Client: The target is a type II toxin-antitoxin system MqsA family antitoxin from Chloroflexota: MTGKLGKGSRCPLCGGRLEWGTATIPFVLPDTVVLVKEVPAEVCQSCHEPYLTGQAVDHITDLLNRLRGLRAEVLIFSYAQFASTAQPIVAAESP

My starting nanobody, numbered sequentially along the chain, is: DVQLQASGGGSVQAGGSLRLSCVASQNISRFILMGWYRQVPGSQRERVALIINNNINYAGSVEGRFTISRDNAKNSIYLQMNNLKPEDSAVYYCRALNSGDYWGQGTQVTVSS

The two are predicted to dock like this:
Amino acid sequence: MTGKLGKGSRCPLCGGRLEWGTATIPFVLPDTVVLVKEVPAEVCQSCHEPYLTGQAVDHITDLLNRLRGLRAEVLIFSYAQFASTAQPIVAAESP
Amino acid sequence: DVQLQASGGGSVQAGGSLRLSCVASQNISRFILMGWYRQVPGSQRERVALIINNNINYAGSVEGRFTISRDNAKNSIYLQMNNLKPEDSAVYYCRALNSGDYWGQGTQVTVSS
């Protein structure tokens, strides 16, 4: 299984064409669900599978690590809210 | 509590290959993220290869040369490193994330020219 970008611009799952876009991705942790919206990704135009950039993976990994121990059922973030280094406290203000 | 044990490091000449292993003390299907980072003295740890939400992401510098895989039956992830270069020399750490952030102790990879 490969999730690498630029591999002939083809989806490794279904062979469809990959195009730059964004995706909403759920991360199911033991105690909470974290939804991250508008994540930069190459998205398969046939099966809609997203393939994240390395930068997006790094930012999301840091977010998930910062959310450990937080006792919330669901948290929703836009990618831009935490991908910038200037992150005011936005988790309590989300919709 | 989760323990991660990394192994498979060593010295190799440029162009050679090594295979790193990381064995977890718990079922690896429980982790949202597992993979490999590396660190050169004086620098921060950098991502090499990760499996996150069953998707694989490689650092650009290793793409096409390194392959991450997992074996759920053995609670292990692996990093096959081919066509090694001196700049790949580092301590390699495996990592797993769920409710806790767990790191292995590291295994040294040294690539001589």

Consultant: All structures and outcomes here are computed predictions, untested by experiment.

Client: What happens with N53L and I56L in the binder's CDR2?

Consultant: N53 hydrogen-bonds to the backbone of target P26 and rests against target F27; I56 has no stable contact. The pair is predicted to diminish binding sharply, leaving no reliable binding arrangement. Leucine's side chain cannot hydrogen-bond, a possible cause.

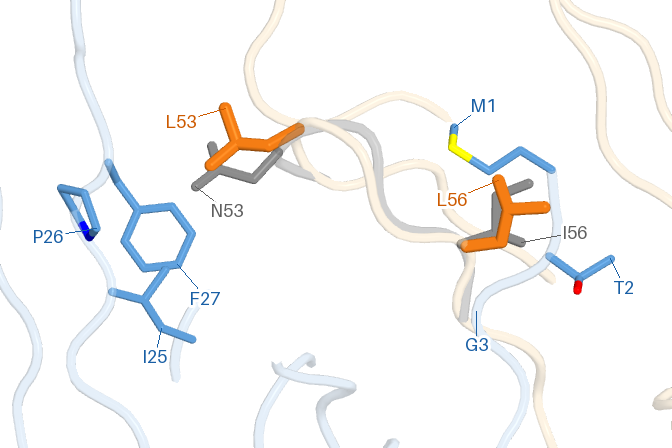
N53L and I56L overlaid on the earlier pose near target P26 and F27, with old side chains gray, new ones orange and target residues blue. Dashes in these pictures mark polar contacts in a single prediction; the text goes by what most predictions agree on, which may be fewer bonds.

Client: And S99T with G100R in CDR3?

Consultant: Both original residues graze target R68, and S99 also grazes target P30. This mutant is predicted to diminish binding. T99 settles against P30, but binder N98 loses that contact and binder D101 loses its hydrogen bond to target N65. Bulkier side chains may displace the loop.

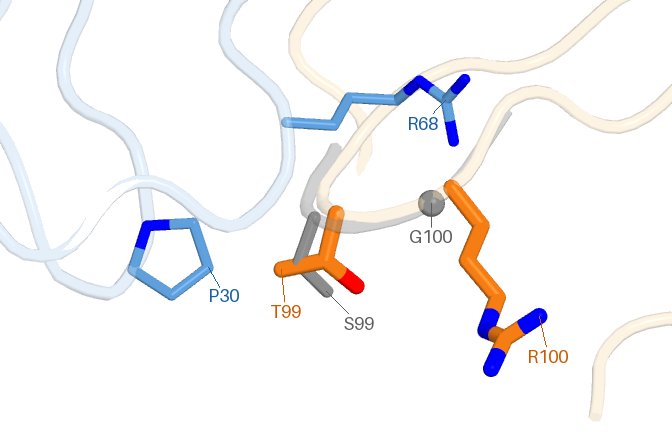
S99T and G100R beside target P30 and R68.

Client: What about G100I and D101N?

Consultant: G100 skims target R68, while D101 lies against it and hydrogen-bonds to target N65. The replacements are predicted to diminish binding greatly, and no dependable pose emerges. Losing glycine's flexibility or aspartate's charge could be responsible.

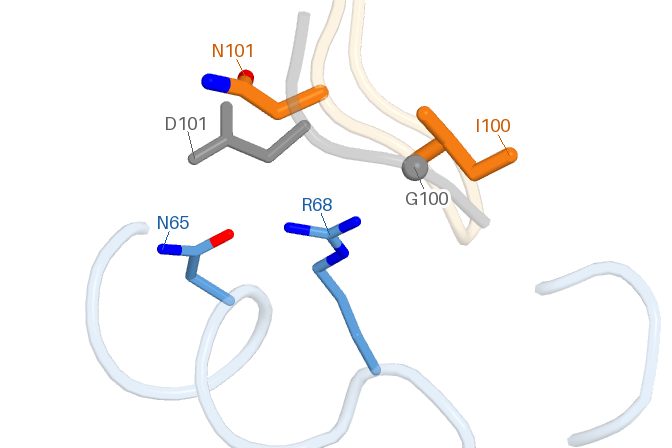
G100I and D101N near target N65 and R68.

Client: How do N54M and Y58E fare in CDR2?

Consultant: Neither original residue touches the target consistently. Together, the changes are predicted to diminish binding severely. The binder's placement becomes uncertain, which the contacts don't explain.

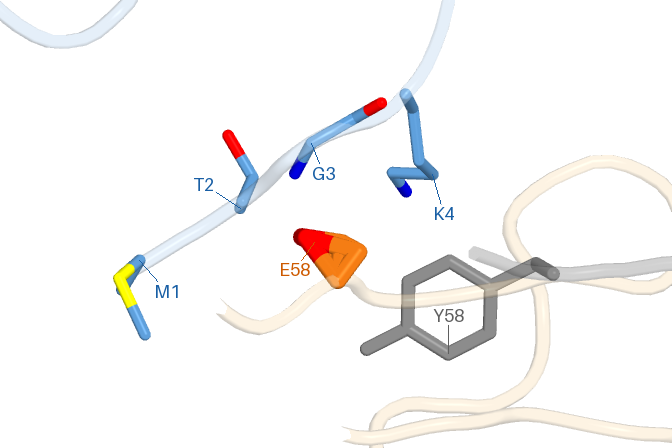
Y58E overlaid on the earlier pose near target M1 through K4.

Client: Suppose I combine Y58F and N98K?

Consultant: Y58 has no lasting contact, and N98 leans on target P30. Again, the mutant is predicted to diminish binding steeply, without a trustworthy pose. A positive charge may be unwelcome on a loop facing target R68, though Y58F could contribute.

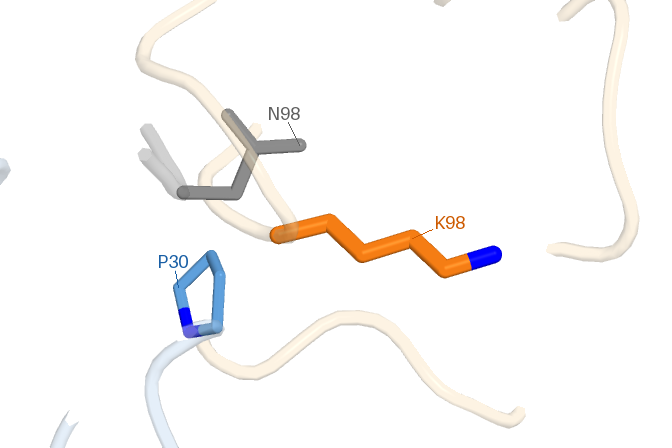
N98K beside target P30.

Client: What of I56V with G100P?

Consultant: I56 has no steady partner, and G100 only brushes target R68. These are predicted to diminish binding heavily, with no convincing complex. Proline may deny CDR3 a backbone shape that glycine allows.

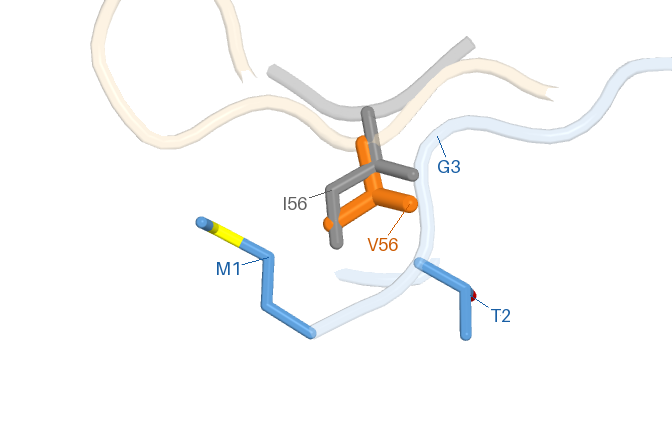
I56V overlaid on the earlier pose near target M1, T2 and G3.

Client: And L50P with N53L, both in CDR2?

Consultant: L50 lightly touches target V57 and T61; N53 bonds to the target's P26 backbone. The combination is predicted to diminish binding greatly. L53 contacts target I25 and F27 but lacks that bond, and binder L33, L97 and N98 lose contacts. Both N53L mutants suffer, suggesting the bond matters, although proline may also distort the strand.

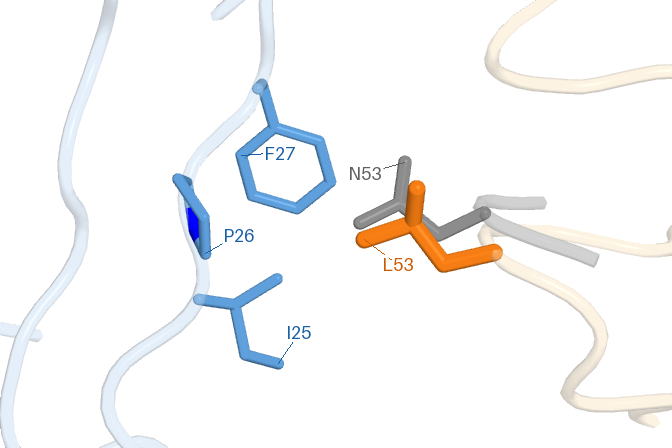
N53L against target I25, P26 and F27.

Client: What do N55Q and S99G do?

Consultant: N55, in CDR2, just reaches target E49, P50 and Y51, while S99 grazes target P30 and R68. This mutant is predicted to boost binding and becomes the working design. Q55 hydrogen-bonds to target E49 and the P50 backbone and rests on Y51. Binder I52 gains target V57, although D101 loses its bond to target N65. Glutamine's extra reach probably helps, but glycine may share the credit.

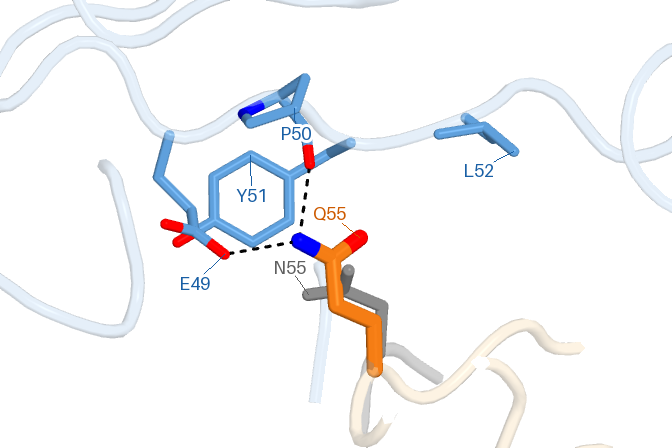
N55Q beside target E49, P50, Y51 and L52.

Client: From there, how about L97I and D101T in CDR3?

Consultant: L97 sits against target L64 and N65, and D101 against target N65 and R68. The pair is predicted to leave binding essentially unchanged, so the working design stays. I97 retains only L64, while T101 adds a hydrogen bond to N65. The loss and gain may cancel.

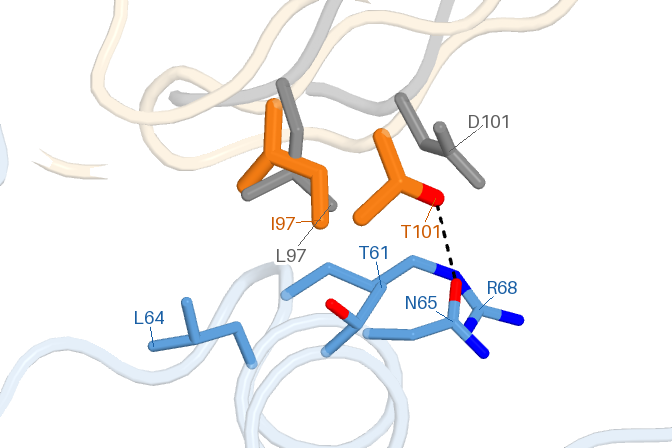
L97I and D101T near target T61, L64, N65 and R68.

Client: And N98R with D101Y?

Consultant: N98 contacts target P30, and D101 target N65 and R68. Together these are predicted to diminish binding. Y101 hydrogen-bonds to the target's T61 backbone but leaves R68, and R98 scarcely reaches P30. A bulkier, more positive loop may suit the area around R68 poorly.

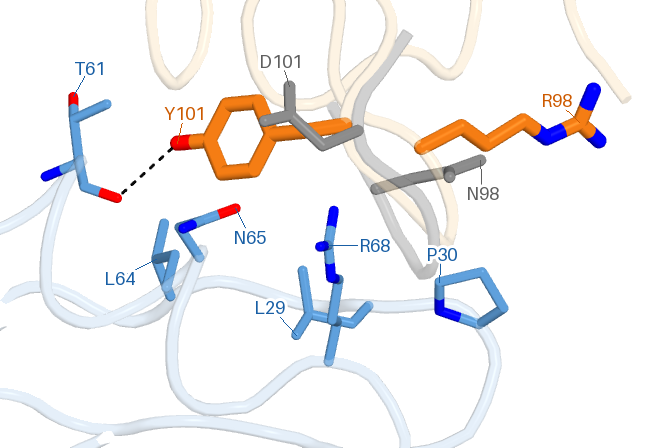
N98R and D101Y near target P30, T61, N65 and R68.

Client: What about I52H and D101Q?

Consultant: I52, in CDR2, nestles against target F27 and V57; D101 meets target N65 and R68. The mutant is predicted to diminish binding drastically, and no pose is credible. Polar histidine may fit that hydrophobic patch badly. Lost charge at 101 seems an incomplete explanation, since the threonine mutant holds up.

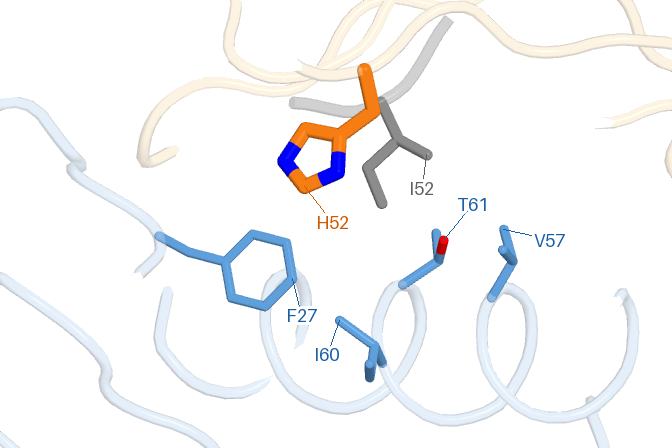
I52H overlaid on the earlier pose near target F27, V57, I60 and T61.

Client: How does I32V with N98D turn out?

Consultant: I32, in CDR1, touches target F27 and L29, and N98 touches target P30. The replacements are predicted to boost binding, so both join the working design. V32 keeps F27, D98 keeps P30, and binder D101 now hydrogen-bonds to target N65 and forms a salt bridge with R68. A more acidic CDR3 may settle better beside that arginine, though neither change is isolated.

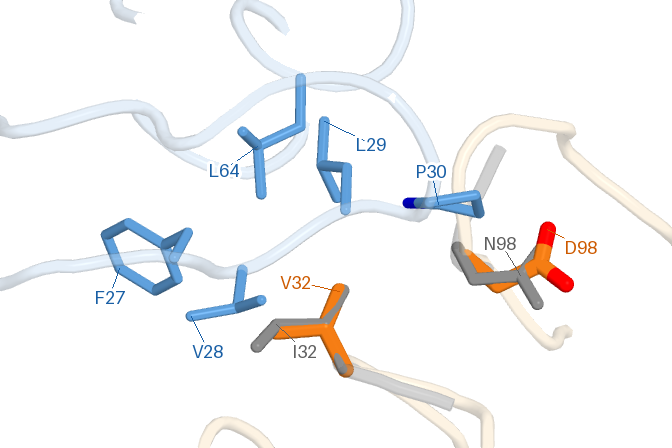
I32V and N98D near target F27, L29 and P30.

Client: What if I add N57Y and G99N?

Consultant: N57, in CDR2, hydrogen-bonds to the target's L52 backbone and contacts target V57. G99 skims the target around P30 and R68. This is predicted to diminish binding. Y57 lies against L52 and V57 without the bond. N99 bonds to the target's D31 backbone, but binder D101 loses its salt bridge. The losses apparently outweigh the gains.

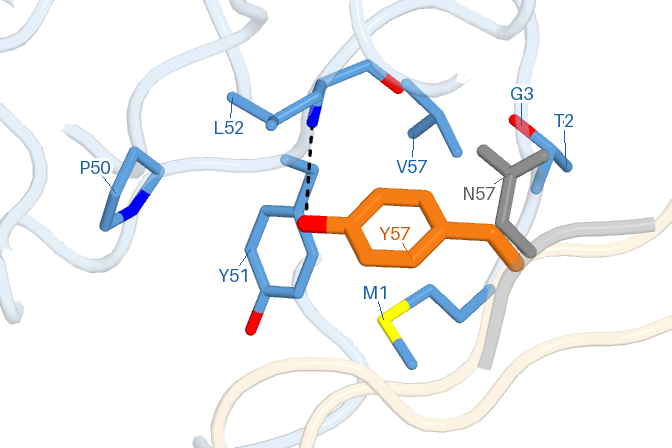
N57Y near target P50, Y51, L52 and V57.

Client: And L50D with D98K?

Consultant: L50 brushes target V57 and T61, and D98 rests on target P30. The pair is predicted to diminish binding sharply, with no reliable pose. Aspartate may be costly beside nonpolar V57, and every mutant with a positive residue at 98 fares poorly.

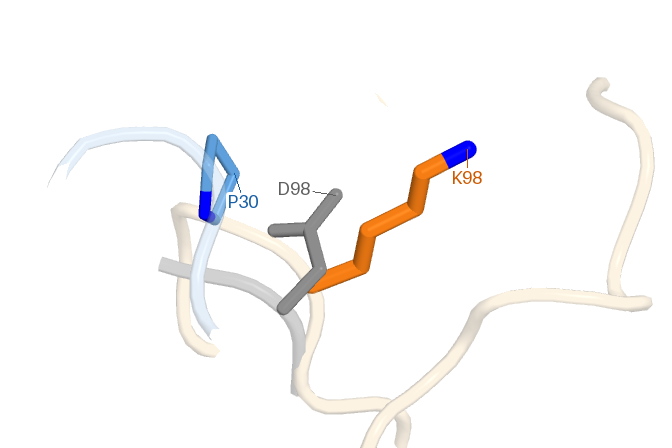
D98K overlaid on the earlier pose beside target P30.

Client: What about L50F with G99P?

Consultant: L50 grazes target V57 and T61, and G99 the target's P30 and R68 region. These are predicted to diminish binding greatly. F50 presses on V57 and P99 on P30, yet binder D101's salt bridge disappears. Proline may stiffen CDR3 in an unsuitable shape, or phenylalanine may be too large.

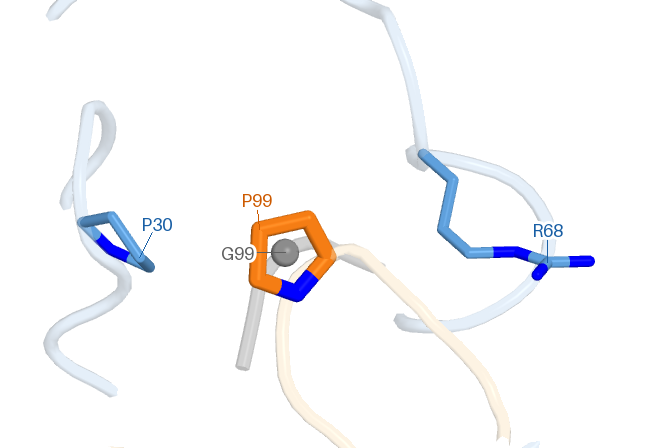
G99P beside target P30 and R68.

Client: How about I52L and Q55R?

Consultant: I52 contacts target F27 and V57; Q55 hydrogen-bonds to target E49 and the P50 backbone. The mutant is predicted to diminish binding. L52 keeps both partners and R55 forms a salt bridge with E49, but the backbone bond and the contact with target Y51 go, as do binder D101's polar links. The new charge pair seems not to compensate.

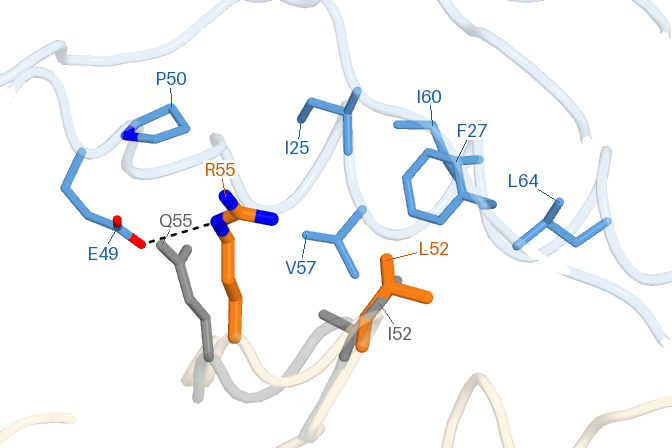
I52L and Q55R near target F27, E49, P50 and V57.

Client: And V32Y with G100W?

Consultant: V32 rests on target F27, and G100 hardly touches target R68. Together they are predicted to diminish binding severely. Y32 also reaches target L29 and L64, and W100 lies against target R68 and G69. However, binder L97 loses L64 and D101 loses its salt bridge, so the large rings may crowd out existing contacts.

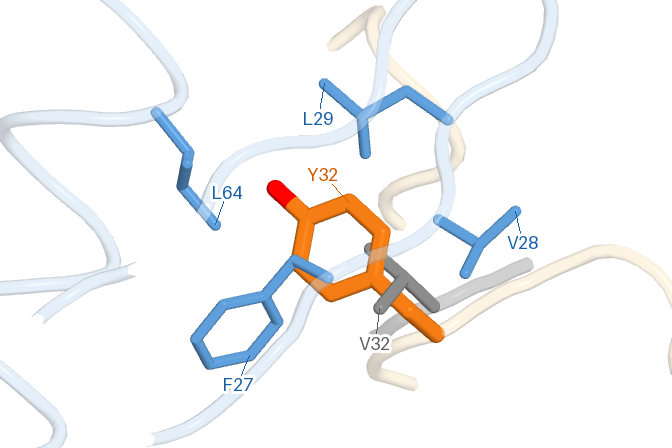
V32Y near target F27, V28, L29 and L64.

Client: Which design comes out best overall?

Consultant: The working design with I32V, N55Q, N98D and S99G, which is predicted to bind far better than the start: DVQLQASGGGSVQAGGSLRLSCVASQNISRFVLMGWYRQVPGSQRERVALIINNQINYAGSVEGRFTISRDNAKNSIYLQMNNLKPEDSAVYYCRALDGGDYWGQGTQVTVSS

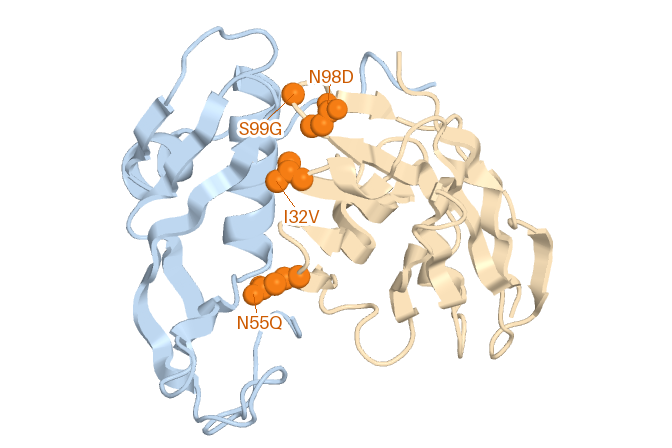
The final complex, with the target pale blue, the binder pale orange and side chains changed from the start as orange spheres.

Client: So what does this target want from a binder?

Consultant: The predictions favor modest aliphatic side chains on its hydrophobic surface: binder V32 and I52 on target F27, I52 also on V57, and L97 on L64. Binder L33 against target T61 and the framework R47 salt bridge to target D58 are unchanged from the start.

In CDR2, they favor amides that hydrogen-bond to the target backbone: N53 to P26, Q55 to P50 and N57 to L52, with Q55 also reaching target E49. In CDR3, they favor aspartates at 98 and 101 around glycines at 99 and 100, letting D101 engage target N65 and R68.

They disfavor positive charge in CDR3, prolines or large rings at the positions tried, and replacing binder L50. Extra contact does not appear to pay when it costs a backbone hydrogen bond or the R68 salt bridge. Since the replacements all come in pairs, these individual preferences remain inferences.